The binder studied here, an antibody Fv, covers a patch of helices and connecting loops that mixes charged, polar and hydrophobic side chains. The patch belongs to a helix-turn-helix transcriptional regulator from Erysipelothrix, of which this sequence may be a single domain. All structures and binding outcomes are computed predictions, not measurements.

Target: MELKPLLSVVSDYVNDEIDRNNYTQRQFAKISGISQSTLVKIVSHDEKAGINSRSIDTLLKNTNTSLTELFEKYGEYK

Starting design: VH: EVQLQQSGTVLARPGTSVKMSCKASGYTYKYSIFHWVKQRPGQGLEWIGSILLGLGVENYKQKFKGKAKLTAVTSASTAYMEVNSLTNEDSAVYYCTREQNGRPLAYWGQGTLVTVSA VL: DIQMTQTTSSLSASLGDRVTIGCRASQDIRKNLNWYQQKPDGAVRLLIYYASKLHSGVPSRFSGSGSGTHFSLTISNLEQEDIGTYFCHQSKRNPQTFGSGTKLEIK

Backbone model:
Amino acid sequence: MELKPLLSVVSDYVNDEIDRNNYTQRQFAKISGISQSTLVKIVSHDEKAGINSRSIDTLLKNTNTSLTELFEKYGEYK
Amino acid sequence: EVQLQQSGTVLARPGTSVKMSCKASGYTYKYSIFHWVKQRPGQGLEWIGSILLGLGVENYKQKFKGKAKLTAVTSASTAYMEVNSLTNEDSAVYYCTREQNGRPLAYWGQGTLVTVSA
Amino acid sequence: DIQMTQTTSSLSASLGDRVTIGCRASQDIRKNLNWYQQKPDGAVRLLIYYASKLHSGVPSRFSGSGSGTHFSLTISNLEQEDIGTYFCHQSKRNPQTFGSGTKLEIK
């Protein structure tokens, strides 16, 4: 089993939540507690962007989920 | 633990409106998503729509757009649904239910019975 | 819209039996399938979420399986309190949708 990079997993999660709930990026930034500029980097799968672990921790805490949960849902390549 | 208390039974005449409430108690995340589900007598469950507390983002099944209006008072952890232009087809039990992140529709209210009769 | 199909509308079984209730989705929903029990008095509770995860407080004799378009709920060692109607539900995409329900009766 081959696992996707962390940023790719987080990006898939964020894009799915935005799409499922019809959020704007501004709305999801408020929900997740991360800056809009960081959110843009996540949504775009910009792997060169410097996204620190604190932003990911904040996102997970504020959306009440965990890396274990996200890797269960999004962690495998198709 | 979250509990959802819904408003009481409504007897209504055709053509009028009804507004029902759903109050959450216990631990509540400020951006909770509340859903509404319709069940006509002897029928299954039908999703009406949802509203996000805090930001007021609304989603509706197409047939309920303009028929149902979802609102919320975030500070009171209370969601509301108003159903207008009542007909016999609106006679149903209406459930409110709430997502827990990772667990969709995890908490259910007791239902509000609406009976529309001439 | 994603349609959810439960072809069995009612089941009759004996105490202690193992019963299985099926559910199909009209398109791939991965594991975004949930199971609910509605008691005869109308009360609804979540049993299984994400196809196979047991909700807190639900007896371990309930289990779920499946992925994609085919799913099942299994109740082992059937008890009197298991009387009710069982609904599958997809949470992958709005509008969220339910199966038509399977009524479980105990002889």

Numbering is sequential along each chain. Binder residues are marked heavy-chain or light-chain, and unmarked residues are the target's. Each trial is compared with the parent sequence, the best design so far.

The first trial combines heavy-chain Y31→F, L52→F and N59→L, and predicted binding deteriorates sharply. In the parent sequence, heavy-chain Y31 (CDR-H1) rests on I31, heavy-chain L52 (CDR-H2) rests on Y23 and I31, and heavy-chain N59 (CDR-H2) hydrogen-bonds to the N21 backbone. Leucine cannot make that bond, but the variant has no reliable pose from which to assign blame.

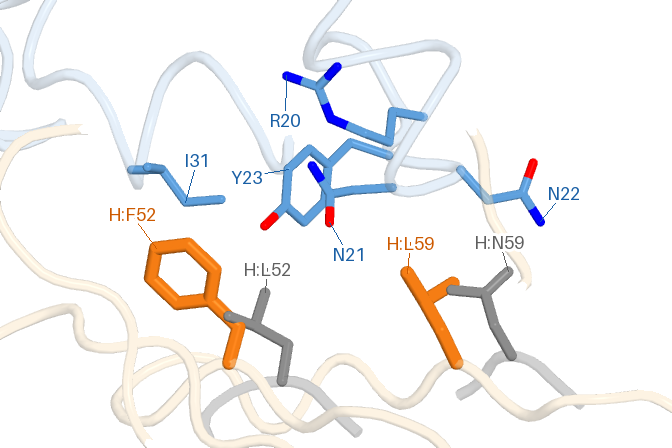
Heavy-chain L52→F and N59→L near R20, N21, N22, Y23 and I31, with old side chains gray, new ones orange and target residues blue. Dashes in these pictures mark polar contacts in a single prediction; only those that persist from model to model count as bonds in the text.

For heavy-chain N59→S and E99→R with light-chain Q96→N, the model expects binding to fall steeply. Heavy-chain E99 (CDR-H3) forms a salt bridge with R20, which light-chain Q96 (CDR-L3) only grazes. Arginine could repel R20, and serine may be too short to reach N21, although no dependable pose emerges to support either idea.

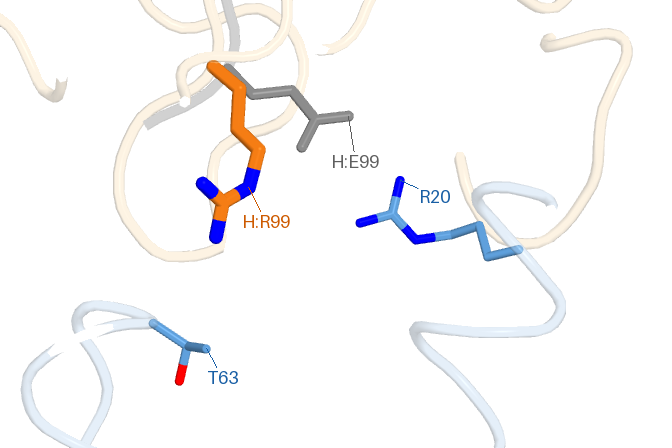
Heavy-chain E99→R near R20 and T63, with the variant laid onto the earlier pose.

If we introduce heavy-chain L55→Y with light-chain K53→E and K92→Q, we see much looser predicted binding. Heavy-chain L55 (CDR-H2) lies against Q27, K30 and I31, light-chain K53 (CDR-L2) pairs with E72, and light-chain K92 (CDR-L3) brushes R20. The pose is again uncertain, but turning a salt bridge into two facing acids is a plausible liability.

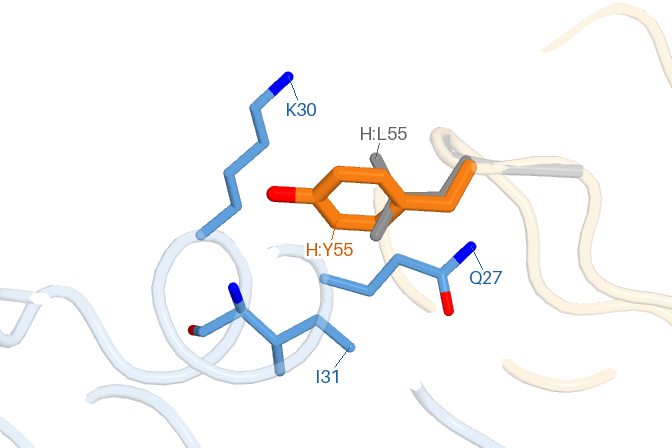
Heavy-chain L55→Y near Q27, K30 and I31, with the variant laid onto the earlier pose.

The variant carrying heavy-chain Y31→G with light-chain S91→N and Q96→Y is predicted to perform better than the parent sequence. Glycine gives up the packing on I31. In CDR-L3, light-chain N91 hydrogen-bonds through its backbone to R20, which serine only skimmed, while light-chain Y96 lightly touches R20 and N21. R20 loses its salt bridge to heavy-chain E99 but gains a hydrogen bond from light-chain N32, and heavy-chain N101 bonds to N64. The benefit may come from the light chain's closer hold on R20, though no mutation is isolated. All three pass into the new parent sequence.

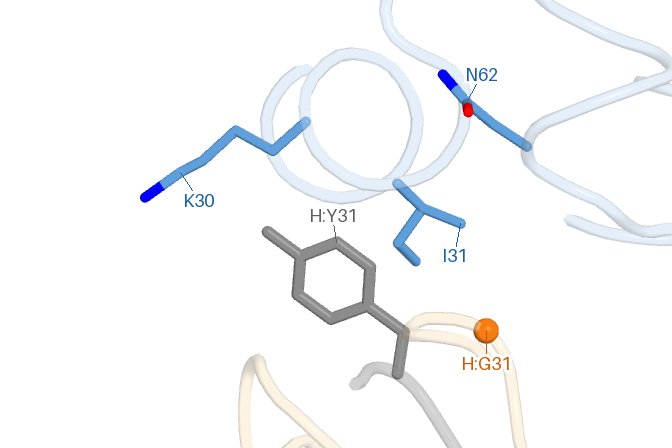
Heavy-chain Y31→G near K30, I31 and N62.

Heavy-chain Y29→F and L52→R with light-chain Y50→L appear, in the model, to impair binding. In CDR-H1, heavy-chain F29 extends the tyrosine's packing on N64 to N62 and T63. Heavy-chain R52 keeps I31 and trades packing on Y23 for a hydrogen bond. Light-chain L50 (CDR-L2) still lies against K73 but loses the tyrosine's bond to its backbone. That loss, or a charge placed on a hydrophobic patch, may outweigh the gains.

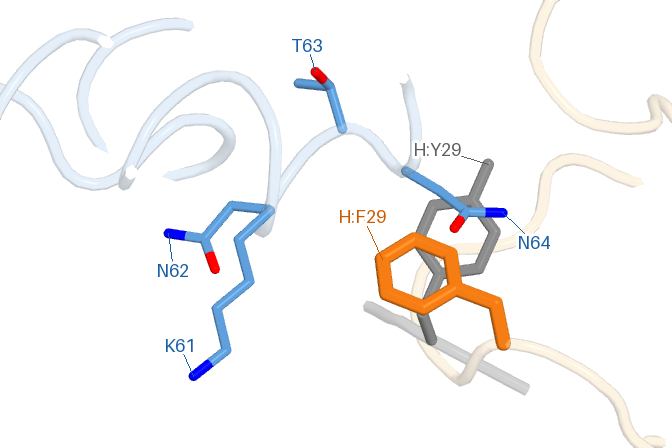
Heavy-chain Y29→F near K61, N62, T63 and N64.

With light-chain Y50→Q and Y96→V, predicted binding declines. Glutamine also keeps the packing on K73 without the backbone bond, and valine makes no steady contact. R20 returns to heavy-chain E99 and releases light-chain N32, suggesting that the aromatic ring at light-chain 96 helps organize this site despite touching it only lightly.

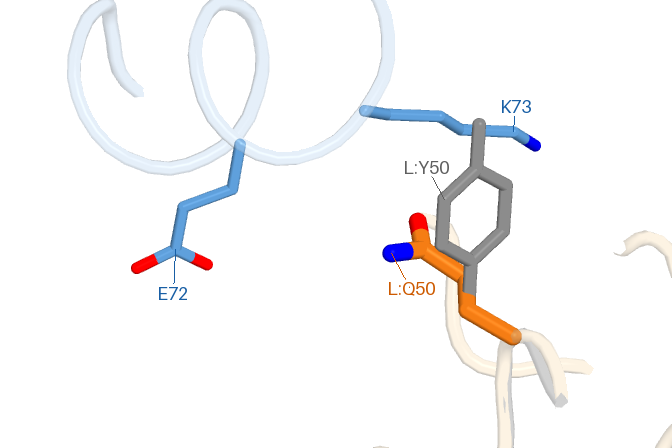
Light-chain Y50→Q near E72 and K73.

For heavy-chain Y29→V, L55→V and G102→R, the model expects binding to fall. Both valines reach less far: the first loses N64, and the second keeps I31 but loses K30. In CDR-H3, arginine packs on E69 in place of the glycine's backbone hydrogen bond to K73, so several losses accompany the new contact.

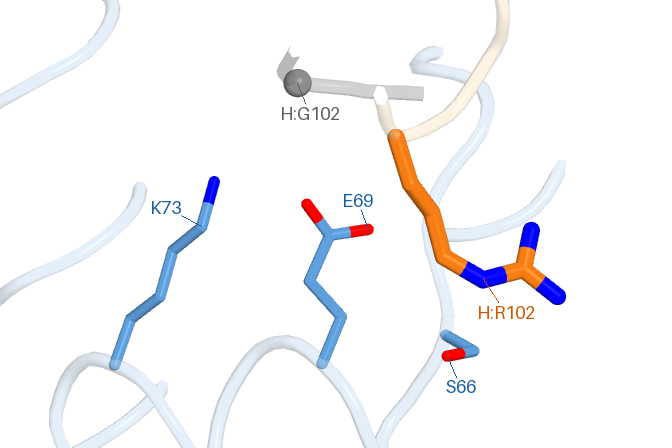
Heavy-chain G102→R near S66, E69 and K73.

If we introduce heavy-chain I33→M and G102→R, the prediction is looser binding. Methionine in CDR-H1 grazes N21 and Y23 just as isoleucine does. The arginine packs on T65 and E69 but brings its positive charge close to K73, making it the likelier cause.

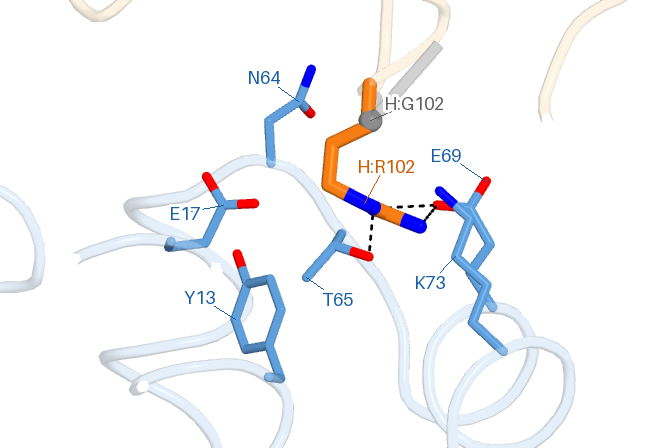
Heavy-chain G102→R near Y13, E17, N64, T65, E69 and K73.

The heavy-chain L52→N, L55→K and N101→I variant is predicted to perform far worse than the parent sequence, and it cannot be placed with confidence. It makes both leucines on I31 polar, puts lysine near K30, and removes the CDR-H3 amide that bonds to N64. Each substitution seems chemically mismatched to its site.

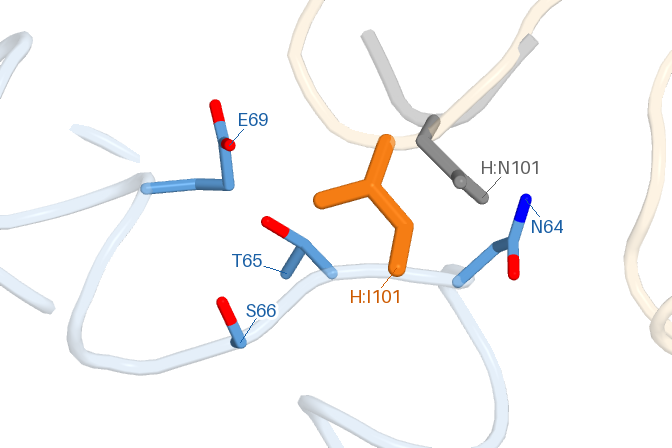
Heavy-chain N101→I near N64, T65, S66 and E69.

Heavy-chain Y29→Q with light-chain N94→W appears to impair modelled binding severely. Glutamine only skims K61 and N64, where tyrosine packed on the latter. In CDR-L3, tryptophan replaces the asparagine's bond to the R20 backbone with a backbone-to-backbone bond and packs on N21. New salt bridges form to D19 and E69, but heavy-chain N59 and N101 lose their bonds to N21 and N64. The bulky indole may disturb its neighbours, or the missing tyrosine may matter more.

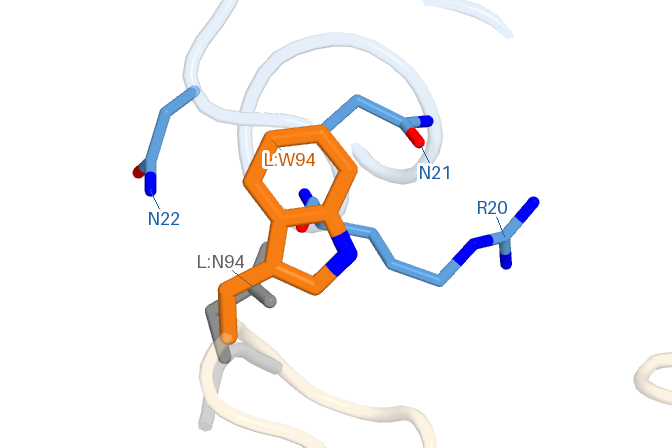
Light-chain N94→W near R20, N21 and N22.

With heavy-chain N101→P and light-chain R30→G and Y96→L, predicted binding deteriorates. Proline packs on Y13 and T63 instead of bonding to N64, and glycine removes the CDR-L1 salt bridge to D16. Leucine at light-chain 96, like valine, makes no lasting contact, and R20 again switches from light-chain N32 to heavy-chain E99.

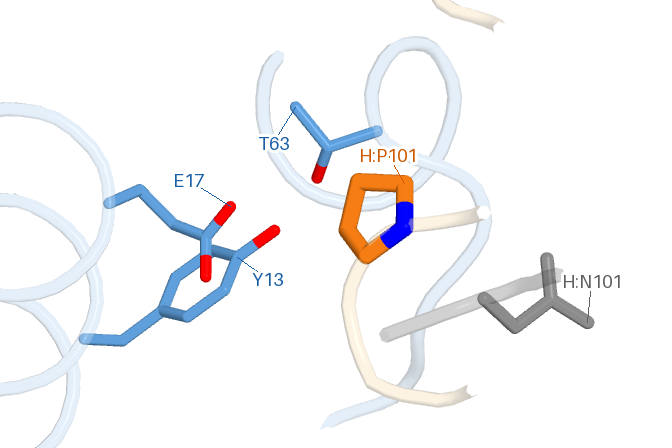
Heavy-chain N101→P near Y13, E17 and T63, with the old binder laid onto the new pose.

For heavy-chain Y29→S and N59→Y with light-chain Y96→T, the model expects a steep fall in binding. Serine scarcely reaches N64, and threonine loses steady contact with the target. Heavy-chain Y59 keeps the asparagine's hydrogen bond to N22 but not that to the N21 backbone, and heavy-chain V57 leaves Y23. The damage seems spread across the interface.

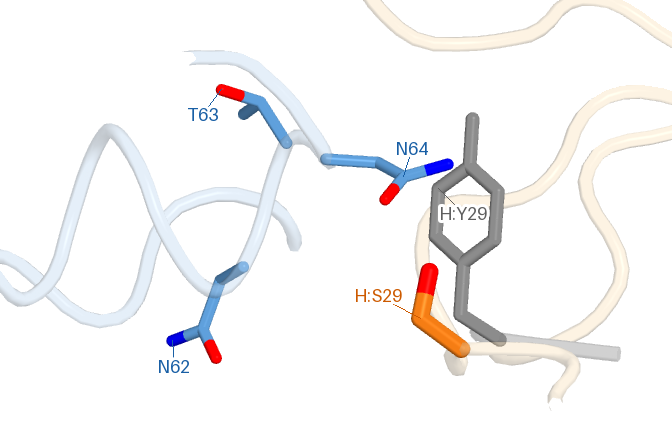
Heavy-chain Y29→S near N62, T63 and N64.

If we introduce light-chain N32→K, K92→R and R93→H, we see looser predicted binding. Light-chain K32 (CDR-L1) forms a salt bridge with D16 but crowds R20 with like charge where asparagine offered a hydrogen bond. Light-chain R92 turns a glancing contact with D19 into a salt bridge, while light-chain H93 remains peripheral. Light-chain N91 loses R20 and light-chain K53 loses E72, so the new charge pairs apparently fail to repay the disruption.

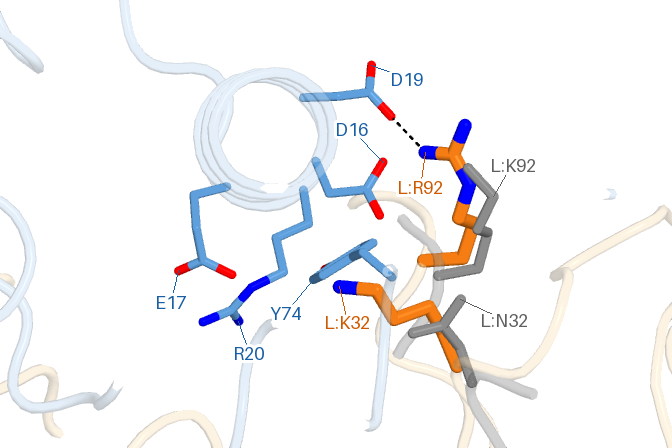
Light-chain N32→K and K92→R near D16, E17, D19, R20 and Y74.

The heavy-chain L55→V and N59→Y variant is predicted to perform much worse than the parent sequence. Valine only brushes K30 and I31. The tyrosine here keeps the N21 bond and loses N22, while heavy-chain V57 comes away from Y23 and Q27. Together the mutations seem to loosen CDR-H2.

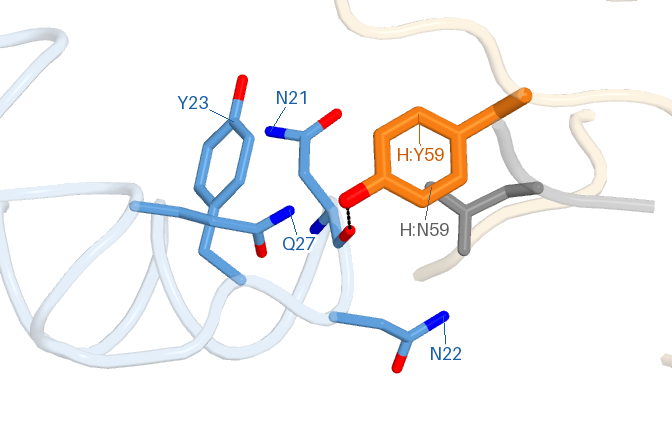
Heavy-chain N59→Y near N21, N22, Y23 and Q27.

Heavy-chain G102→E with light-chain N94→L appears, in the model, to improve binding. Replacing the glycine's backbone bond, glutamate forms a salt bridge with K73, hydrogen-bonds to T65, and packs on T65, E69, L70 and K73, despite lying near the like-charged E17. The contrast with arginine suggests that pairing with K73 matters here. Leucine makes the same R20 and N21 contacts as tryptophan with less bulk. Heavy-chain N101 shifts its bond to the N64 backbone and light-chain K92 pairs with D19, although heavy-chain V57 loses its packing. Both mutations are carried forward, their contributions unseparated.

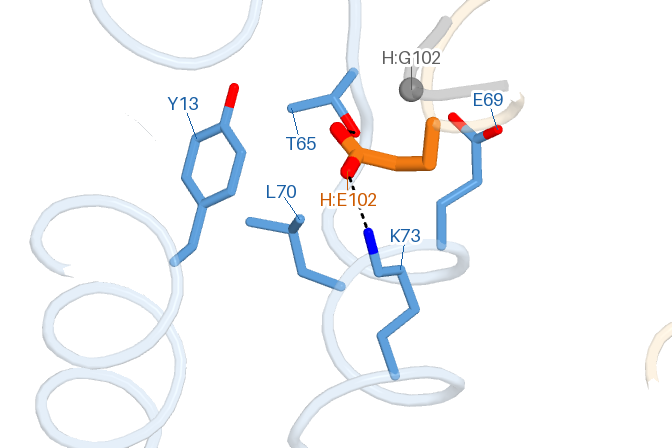
Heavy-chain G102→E near Y13, T65, E69, L70 and K73.

The best design therefore carries heavy-chain Y31→G and G102→E with light-chain S91→N, N94→L and Q96→Y. It is predicted to bind far better than the starting design, with moderate confidence in its interface.

Final design: VH: EVQLQQSGTVLARPGTSVKMSCKASGYTYKGSIFHWVKQRPGQGLEWIGSILLGLGVENYKQKFKGKAKLTAVTSASTAYMEVNSLTNEDSAVYYCTREQNERPLAYWGQGTLVTVSA VL: DIQMTQTTSSLSASLGDRVTIGCRASQDIRKNLNWYQQKPDGAVRLLIYYASKLHSGVPSRFSGSGSGTHFSLTISNLEQEDIGTYFCHQNKRLPYTFGSGTKLEIK

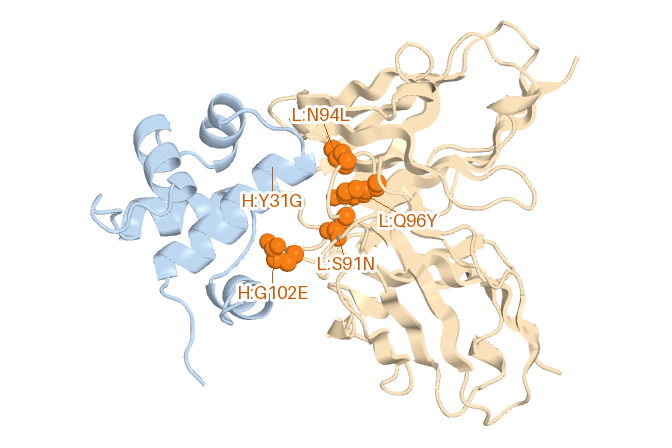
The final complex, with the target pale blue, the binder pale orange and the side chains that differ from the start as orange spheres.

Because mutations are always tested in groups, what the predictions favor at each position remains an inference. They favor surrounding R20 with neutral partners: asparagine at light-chain 32, backbone hydrogen bonds from light-chain N91 and L94, and tyrosine at light-chain 96. K73 suits glutamate at heavy-chain 102 and tyrosine at light-chain 50, while D16 and D19 suit basic residues at light-chain 30, 92 and 93. On the heavy chain, the predictions favor leucines at 52 and 55 over I31, tyrosine at 29 and asparagine at 101 beside N64, and retaining asparagine at 59, where every replacement accompanies a large predicted loss. They disfavor positive charge close to R20 or K73, acid opposite E72, polar replacements on the I31 patch, and smaller side chains at heavy-chain 29 and 55 or light-chain 96.